# Reshaping a minibinder against an RHS Repeat protein

A lysine projects from an exposed strand of the target, an RHS Repeat protein from Flavobacteriaceae, among largely nonpolar neighbours. A 65-residue minibinder lays its own first strand alongside that strand and brings a helix over the lysine. Every structure and binding effect described here is computed, and none is measured.

Target sequence: MGYDYSQPIAKIENATYAQVMTALGKTNTETLSYLQSYTESQIQTEIQKIRSAISTAQVTTITYIPLVGVSTMTDPRGEKITYHYDNFNRLEFVKDTQGNILKENKYNYKN

Starting binder: DNRAIIYLFPFLKDGINELSIYSQDGDTYIKRTAINGKPLPPEIISKEEFDKAEREFERILKKAQ

Predicted complex (target, then binder):
């Protein structure tokens, strides 16, 4: 069937939909369609409102580099993993919050 | 636990401006959609459809590892 479950930005546990909408400054009749025009940093700032307002919520945030792939993942503790791509848009390395390399892919480069 | 879980999919195509899928009690699953800027009434969906959204979220997490 037609699936439209692509590019999720958040998983939120231990919070109701009403609580989430309130945290975002929205009524339950408003939509979240405004997020479609947001940059990565705007998504991070917006979802942080949920973490800040609902201390018991467990929030995972994902941001994307357009046409490339996942850019960041932020876990419920607020620890962020960053994804770094080479000039051919292939995943090159992954870093933790401290900048330590967690994973590195080496490709067959010329020079 | 998994009793109150919400997934947000704001970057959909084909005129879909927003998709939110959630459960607040672990027994009822709700889908909220805005199409061409207009919110539709919330829909009750099956656990199977909710699990599809959950699997897609986990697939993205796992792919990035």

Each mutant is built from the parent, the best design so far, and compared with it. Replacements are always in the binder.

## 1. Ile6 to Trp and Gln65 to Leu

Computed binding goes down, and the parent stays. Ile6 pairs its backbone with target Ile12 and touches Thr16 and Val20. Trp6 pairs with target Ile9 and Ala10 instead and reaches Leu24, Ile47 and Ile50, suggesting that the bulky ring pushes the strand out of register. Leu65 also loses a backbone hydrogen bond to target Lys103, so either replacement may contribute.

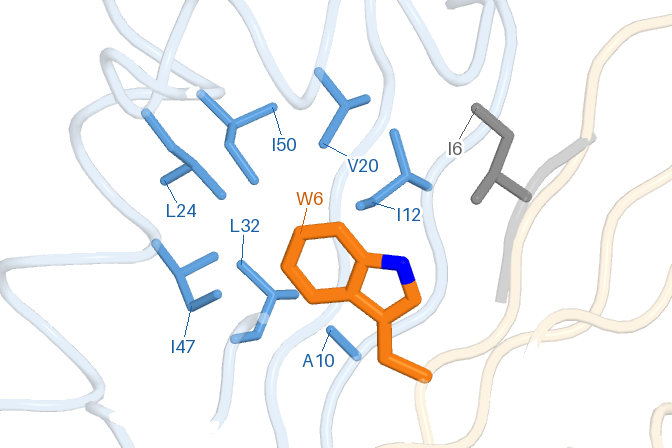
Ile6 to Trp near target Ile12, Val20 and Ile47, with the old binder laid onto the new pose, the old side chain gray, the new one orange and target residues blue. Throughout, dashed lines are the polar contacts of just the one model drawn; only those that persist from model to model count as bonds in the text.

## 2. Leu19 to Thr

The predicted effect is neutral, so the replacement is dropped. This second-strand position trades target Tyr5 for Thr31 and Leu32, while binder Glu18 loses target Leu32 and Ser33. The gains and losses may cancel.

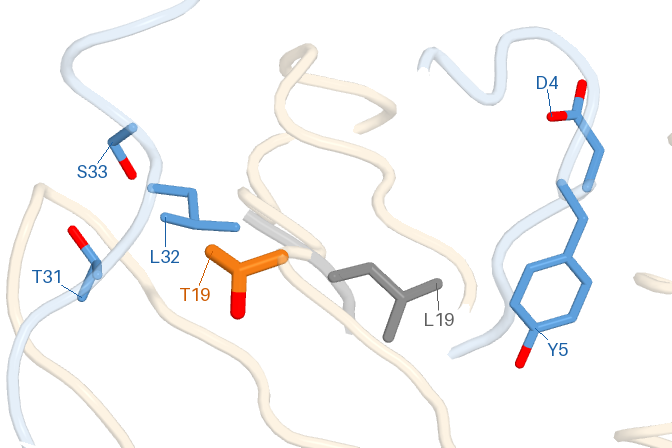
Leu19 to Thr with target Tyr5, Thr31 and Leu32.

## 3. Phe11 to Tyr

The score hardly moves, and Phe11 stays. Both rings lie against target Gln7, Ile9 and Gln36, and the added hydroxyl finds no hydrogen-bond partner on the target.

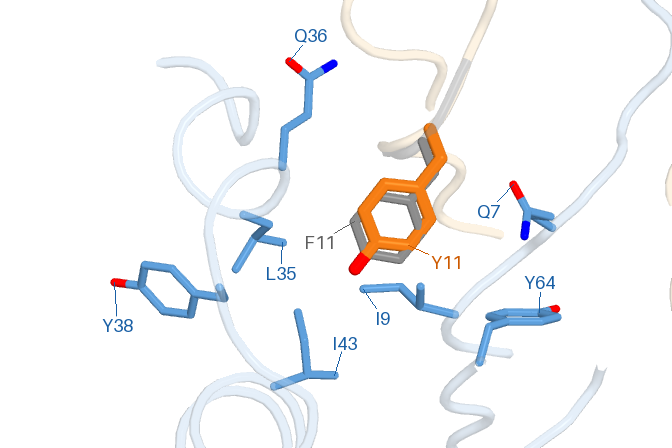
Phe11 to Tyr with target Gln7, Ile9 and Gln36.

## 4. Asp1 to Tyr and Gln65 to Glu

Computed binding holds level, and neither is kept. The binder's two ends give up backbone hydrogen bonds to target Asn14 and Lys103 and now only graze them. These terminal bonds appear to matter little.

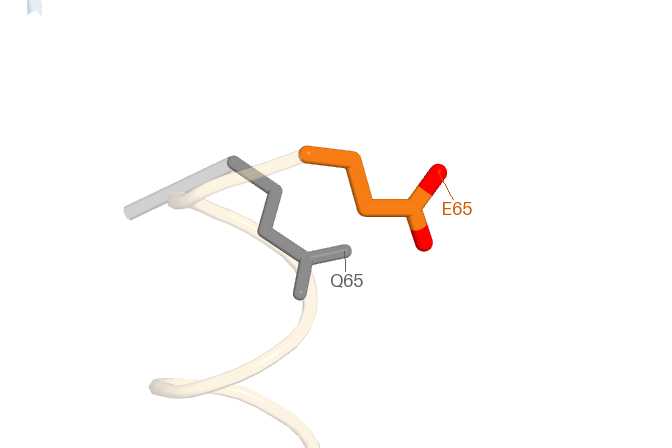
Gln65 to Glu, with no target residue close enough to draw.

## 5. Phe9 to Leu and Ala64 to Ile

The modelled interaction is about as strong as before, so the parent stands. Leu9 retains target Tyr5 but loses Pro8. In the binder's helix, Ile64 adds nonpolar contact with target Val70 but loses the backbone hydrogen bond to Tyr83, plausibly an even trade.

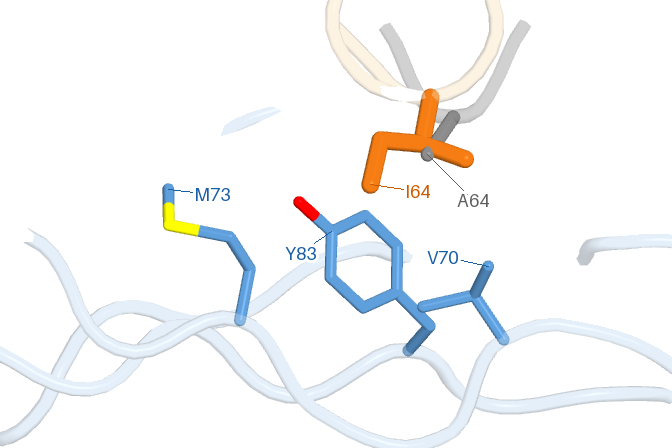
Ala64 to Ile with target Val70, Met73 and Tyr83.

## 6. Ile5 to Val and Pro10 to Met

The modelled interface improves, and this mutant becomes the parent. Val5 touches target Lys11 as Ile5 does. Met10 keeps proline's contacts with target Ile9 and Leu35, adds Gln36 and forms a backbone hydrogen bond with Gln7. Proline has no amide hydrogen to donate, so replacing it may extend the strand pairing, although this mutant does not separate the two replacements.

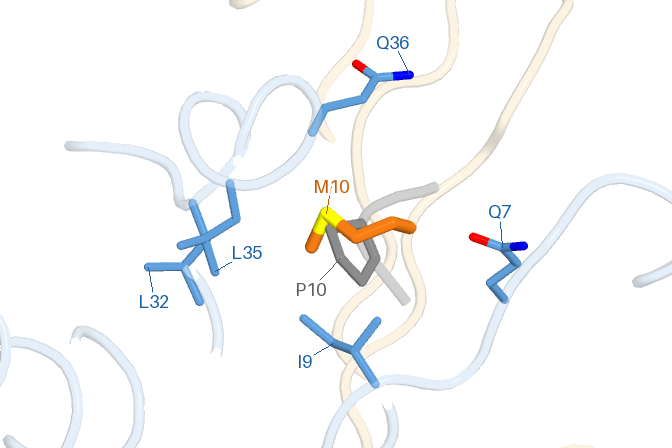
Pro10 to Met with target Gln7, Ile9, Leu35 and Gln36.

## 7. Asp1 to Ala and Phe9 to Tyr

The predicted effect is negative, and both are discarded. Position 1 has no lasting target contact before or after. Tyr9 keeps target Pro8 but exchanges Tyr3 and Ser6 for Gln7. Its hydroxyl may be awkward to accommodate, though Ala1 cannot be excluded as a cause.

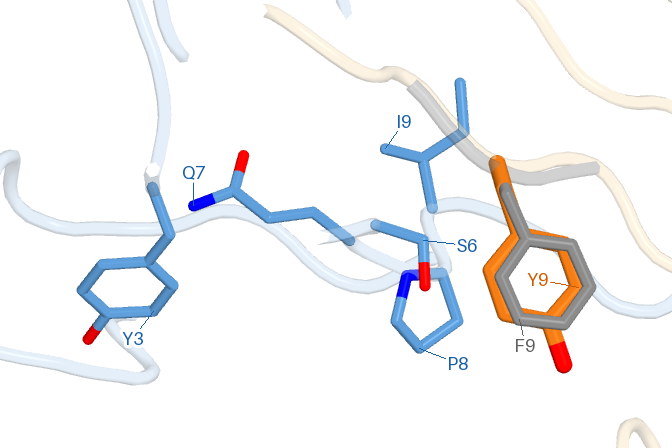
Phe9 to Tyr with target Tyr3, Ser6, Gln7 and Pro8.

## 8. Phe57 to Ala

Computed binding is essentially unchanged, and Phe57 remains. Its ring extends from the helix across target Pro8, Ala10, Lys11 and Ile62, whereas alanine reaches only Pro8. Contacts shift elsewhere, but they do not clearly explain why this loss is tolerated.

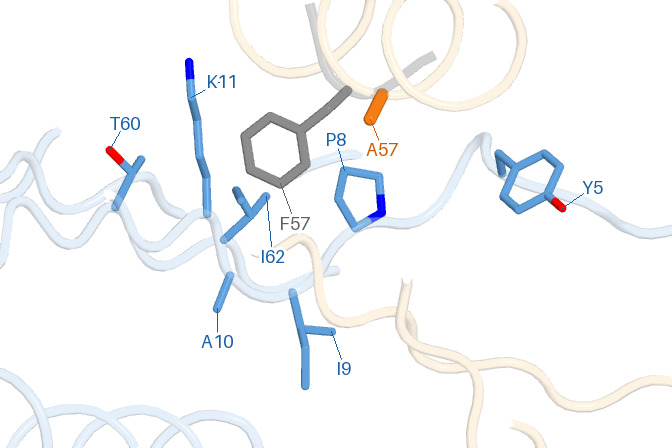
Phe57 to Ala with target Pro8, Ala10, Lys11 and Ile62.

## 9. Ala53 to Leu and Phe57 to Val

This mutant is inferior by the score and is set aside. Val57 retains only target Pro8, and Leu53 merely brushes target Tyr3, which binder Phe9 and Glu56 also lose. Since alanine is tolerated at 57, removing the ring is an insufficient explanation. Crowding by Leu53 or valine's poor fit in helices could contribute.

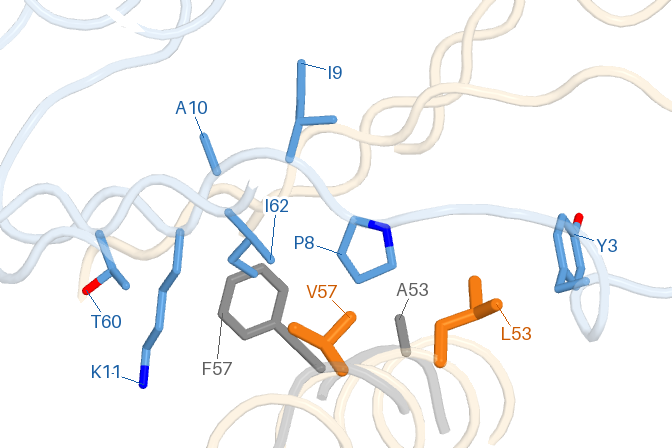
Ala53 to Leu and Phe57 to Val with target Tyr3, Pro8 and Ile62.

## 10. Leu8 to Ile and Ile60 to Val

The modelled interaction gets stronger, and both pass into the new parent. Ile8 preserves the backbone bonds to target Ile9 and Ala10 and still touches Ala10 and Leu32, but loses side-chain contact with Ile9 and Ile12. Val60 keeps target Pro8 and releases Ile62. These losses do not explain the gain, though isoleucine's preference for strands might.

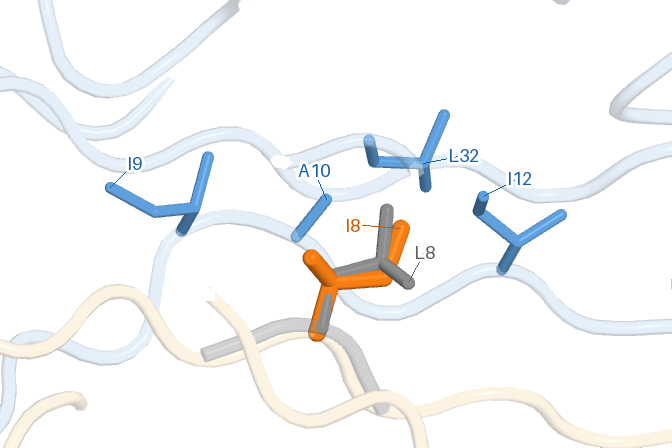
Leu8 to Ile with target Ile9, Ala10, Ile12 and Leu32.

## 11. Met10 to Ile and Asn17 to Pro

The modelled interface deteriorates, leaving the parent in place. Ile10 keeps the backbone bond to target Gln7 but no longer reaches Leu32. Pro17, in the second strand, loses asparagine's hydrogen bond to target Gln36 and its contact with Ser33. Either loss could matter.

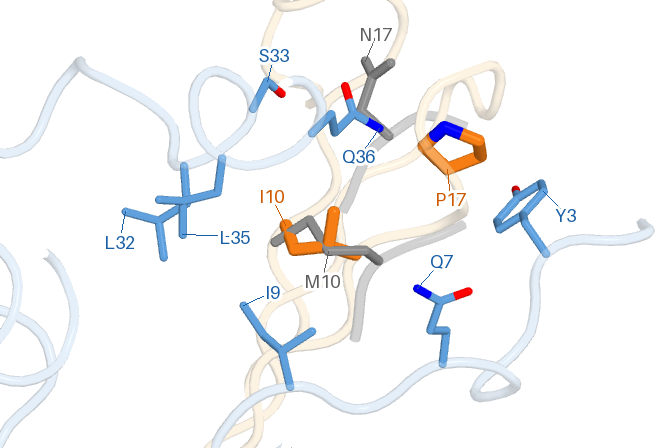
Met10 to Ile and Asn17 to Pro with target Leu32, Ser33 and Gln36.

## 12. Ile6 to Phe and Ile8 to His

Computed binding goes down sharply, and the pair is rejected. Both backbones stay paired, and Phe6 meets the same target residues as Ile6: Ile12, Tyr17 and Val20. His8 exchanges side-chain contact with target Ala10 for Ile9 while remaining beside Leu32. A polar imidazole in nonpolar surroundings, crowding by the rings, or both may be responsible.

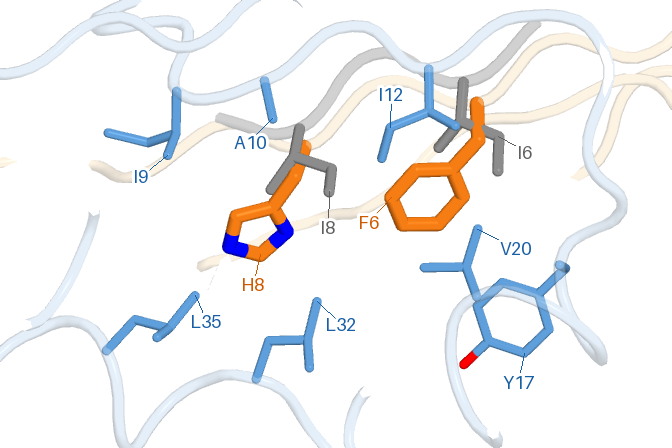
Ile6 to Phe and Ile8 to His with target Ile9, Ile12, Val20 and Leu32.

## 13. Val5 to Leu

The mutant ties with the parent by the score, so Val5 stays. Leucine keeps target Lys11 and adds Glu13, but extra hydrocarbon probably gains little beside charged residues.

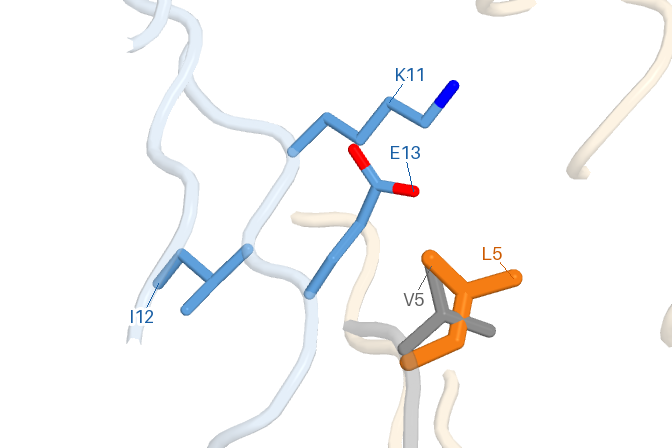
Val5 to Leu with target Lys11 and Glu13.

## 14. Ala4 to Lys

Computed binding goes up, making this mutant the parent. Alanine offers only a backbone hydrogen bond to target Asn14. Lysine keeps it and lays its side chain along the loop of Asn14, Ala15 and Thr16. No salt bridge appears, so the benefit probably comes from covering this loop. Binder Met10 also trades target Leu32 for Ile43.

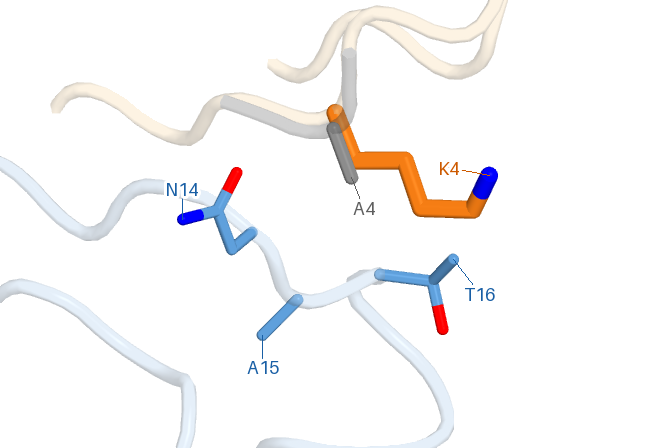
Ala4 to Lys with target Asn14, Ala15 and Thr16.

## 15. Met10 to Tyr

The predicted effect is strongly negative, and Met10 is retained. Tyrosine keeps the bond to target Gln7 and the contacts with Ile9, Leu35 and Gln36. It gains a hydrogen bond to the Leu32 backbone but loses Ile43. The rigid, polar-tipped ring seems to fit this largely nonpolar recess much less well than flexible methionine.

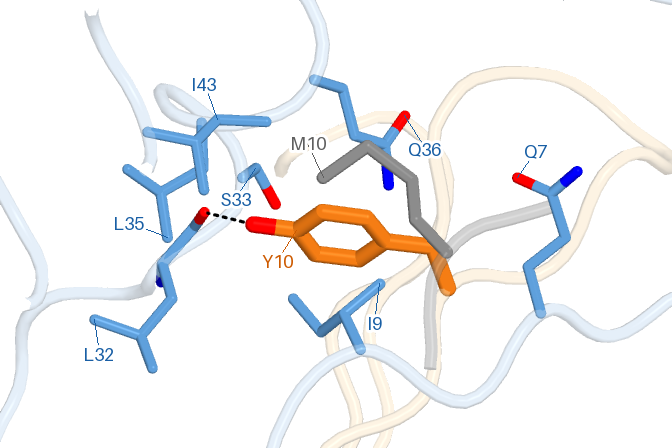
Met10 to Tyr with target Ile9, Leu32, Leu35 and Ile43.

## 16. Ile21 to Tyr

The modelled interaction shows no real change, and Ile21 stays. Both side chains touch target Tyr17 and Leu32. Tyrosine adds a hydrogen bond to the Leu32 backbone, which may only repay the cost of shedding water.

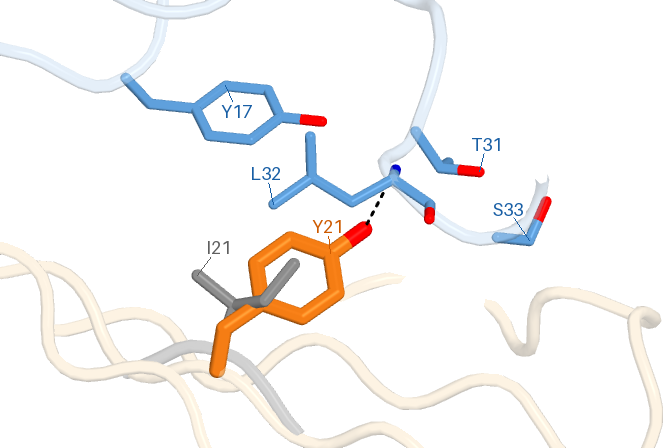
Ile21 to Tyr with target Tyr17 and Leu32.

## 17. Phe11 to Tyr and Gly37 to Ser

The predicted effect is negligible, and neither is adopted. Either ring at position 11 now rests against target Tyr5 and Ser6. In a binder loop, Ser37 repeats glycine's backbone bond to target Gln36. Neither hydroxyl adds an interaction.

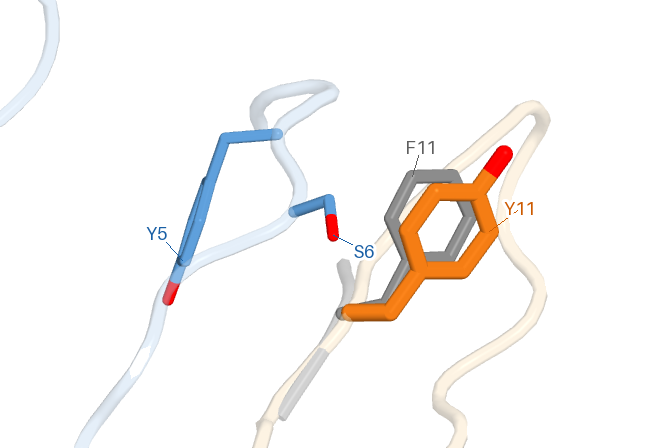
Phe11 to Tyr with target Tyr5 and Ser6.

## What this target wants from a binder

Mutant 14 is the best design, carrying Lys4, Val5, Ile8, Met10 and Val60. Its computed binding is far stronger than that of the starting design, and its interface is predicted with confidence.

Final binder: DNRKVIYIFMFLKDGINELSIYSQDGDTYIKRTAINGKPLPPEIISKEEFDKAEREFERVLKKAQ

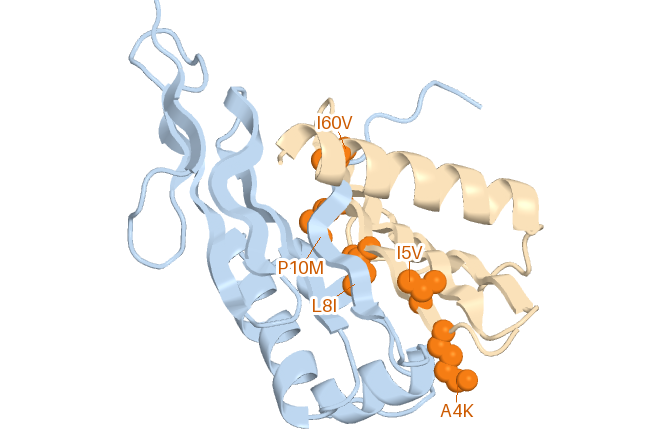
The final complex, with the target pale blue, the binder pale orange and side chains that differ from the start as orange spheres.

The predictions favor a binder strand whose positions 4, 6, 8 and 10 pair through the backbone with the target stretch from Gln7 to Asn14. They favor lysine at 4 along the target's loop, isoleucine at 6 and 8, and methionine at 10 reaching target Ile9, Leu35 and Ile43. Only the gain from Lys4 is isolated by a single replacement.

Around that strand, the best model places binder Asn17 at target Gln36, Glu58 in a salt bridge with target Lys11, and Val60 against target Pro8. Binder positions 5, 11, 19 and 21 tolerate the alternatives tried, and the broad contact of Phe57 appears dispensable.

The predictions most clearly disfavor tyrosine at binder position 10. Rings at 6 or 8, tyrosine at 9, proline at 17 and Leu53 with Val57 also warrant caution, though each appears only in a double mutant. Here, a good fit along the paired strand seems to matter more than added bulk or an extra side-chain hydrogen bond.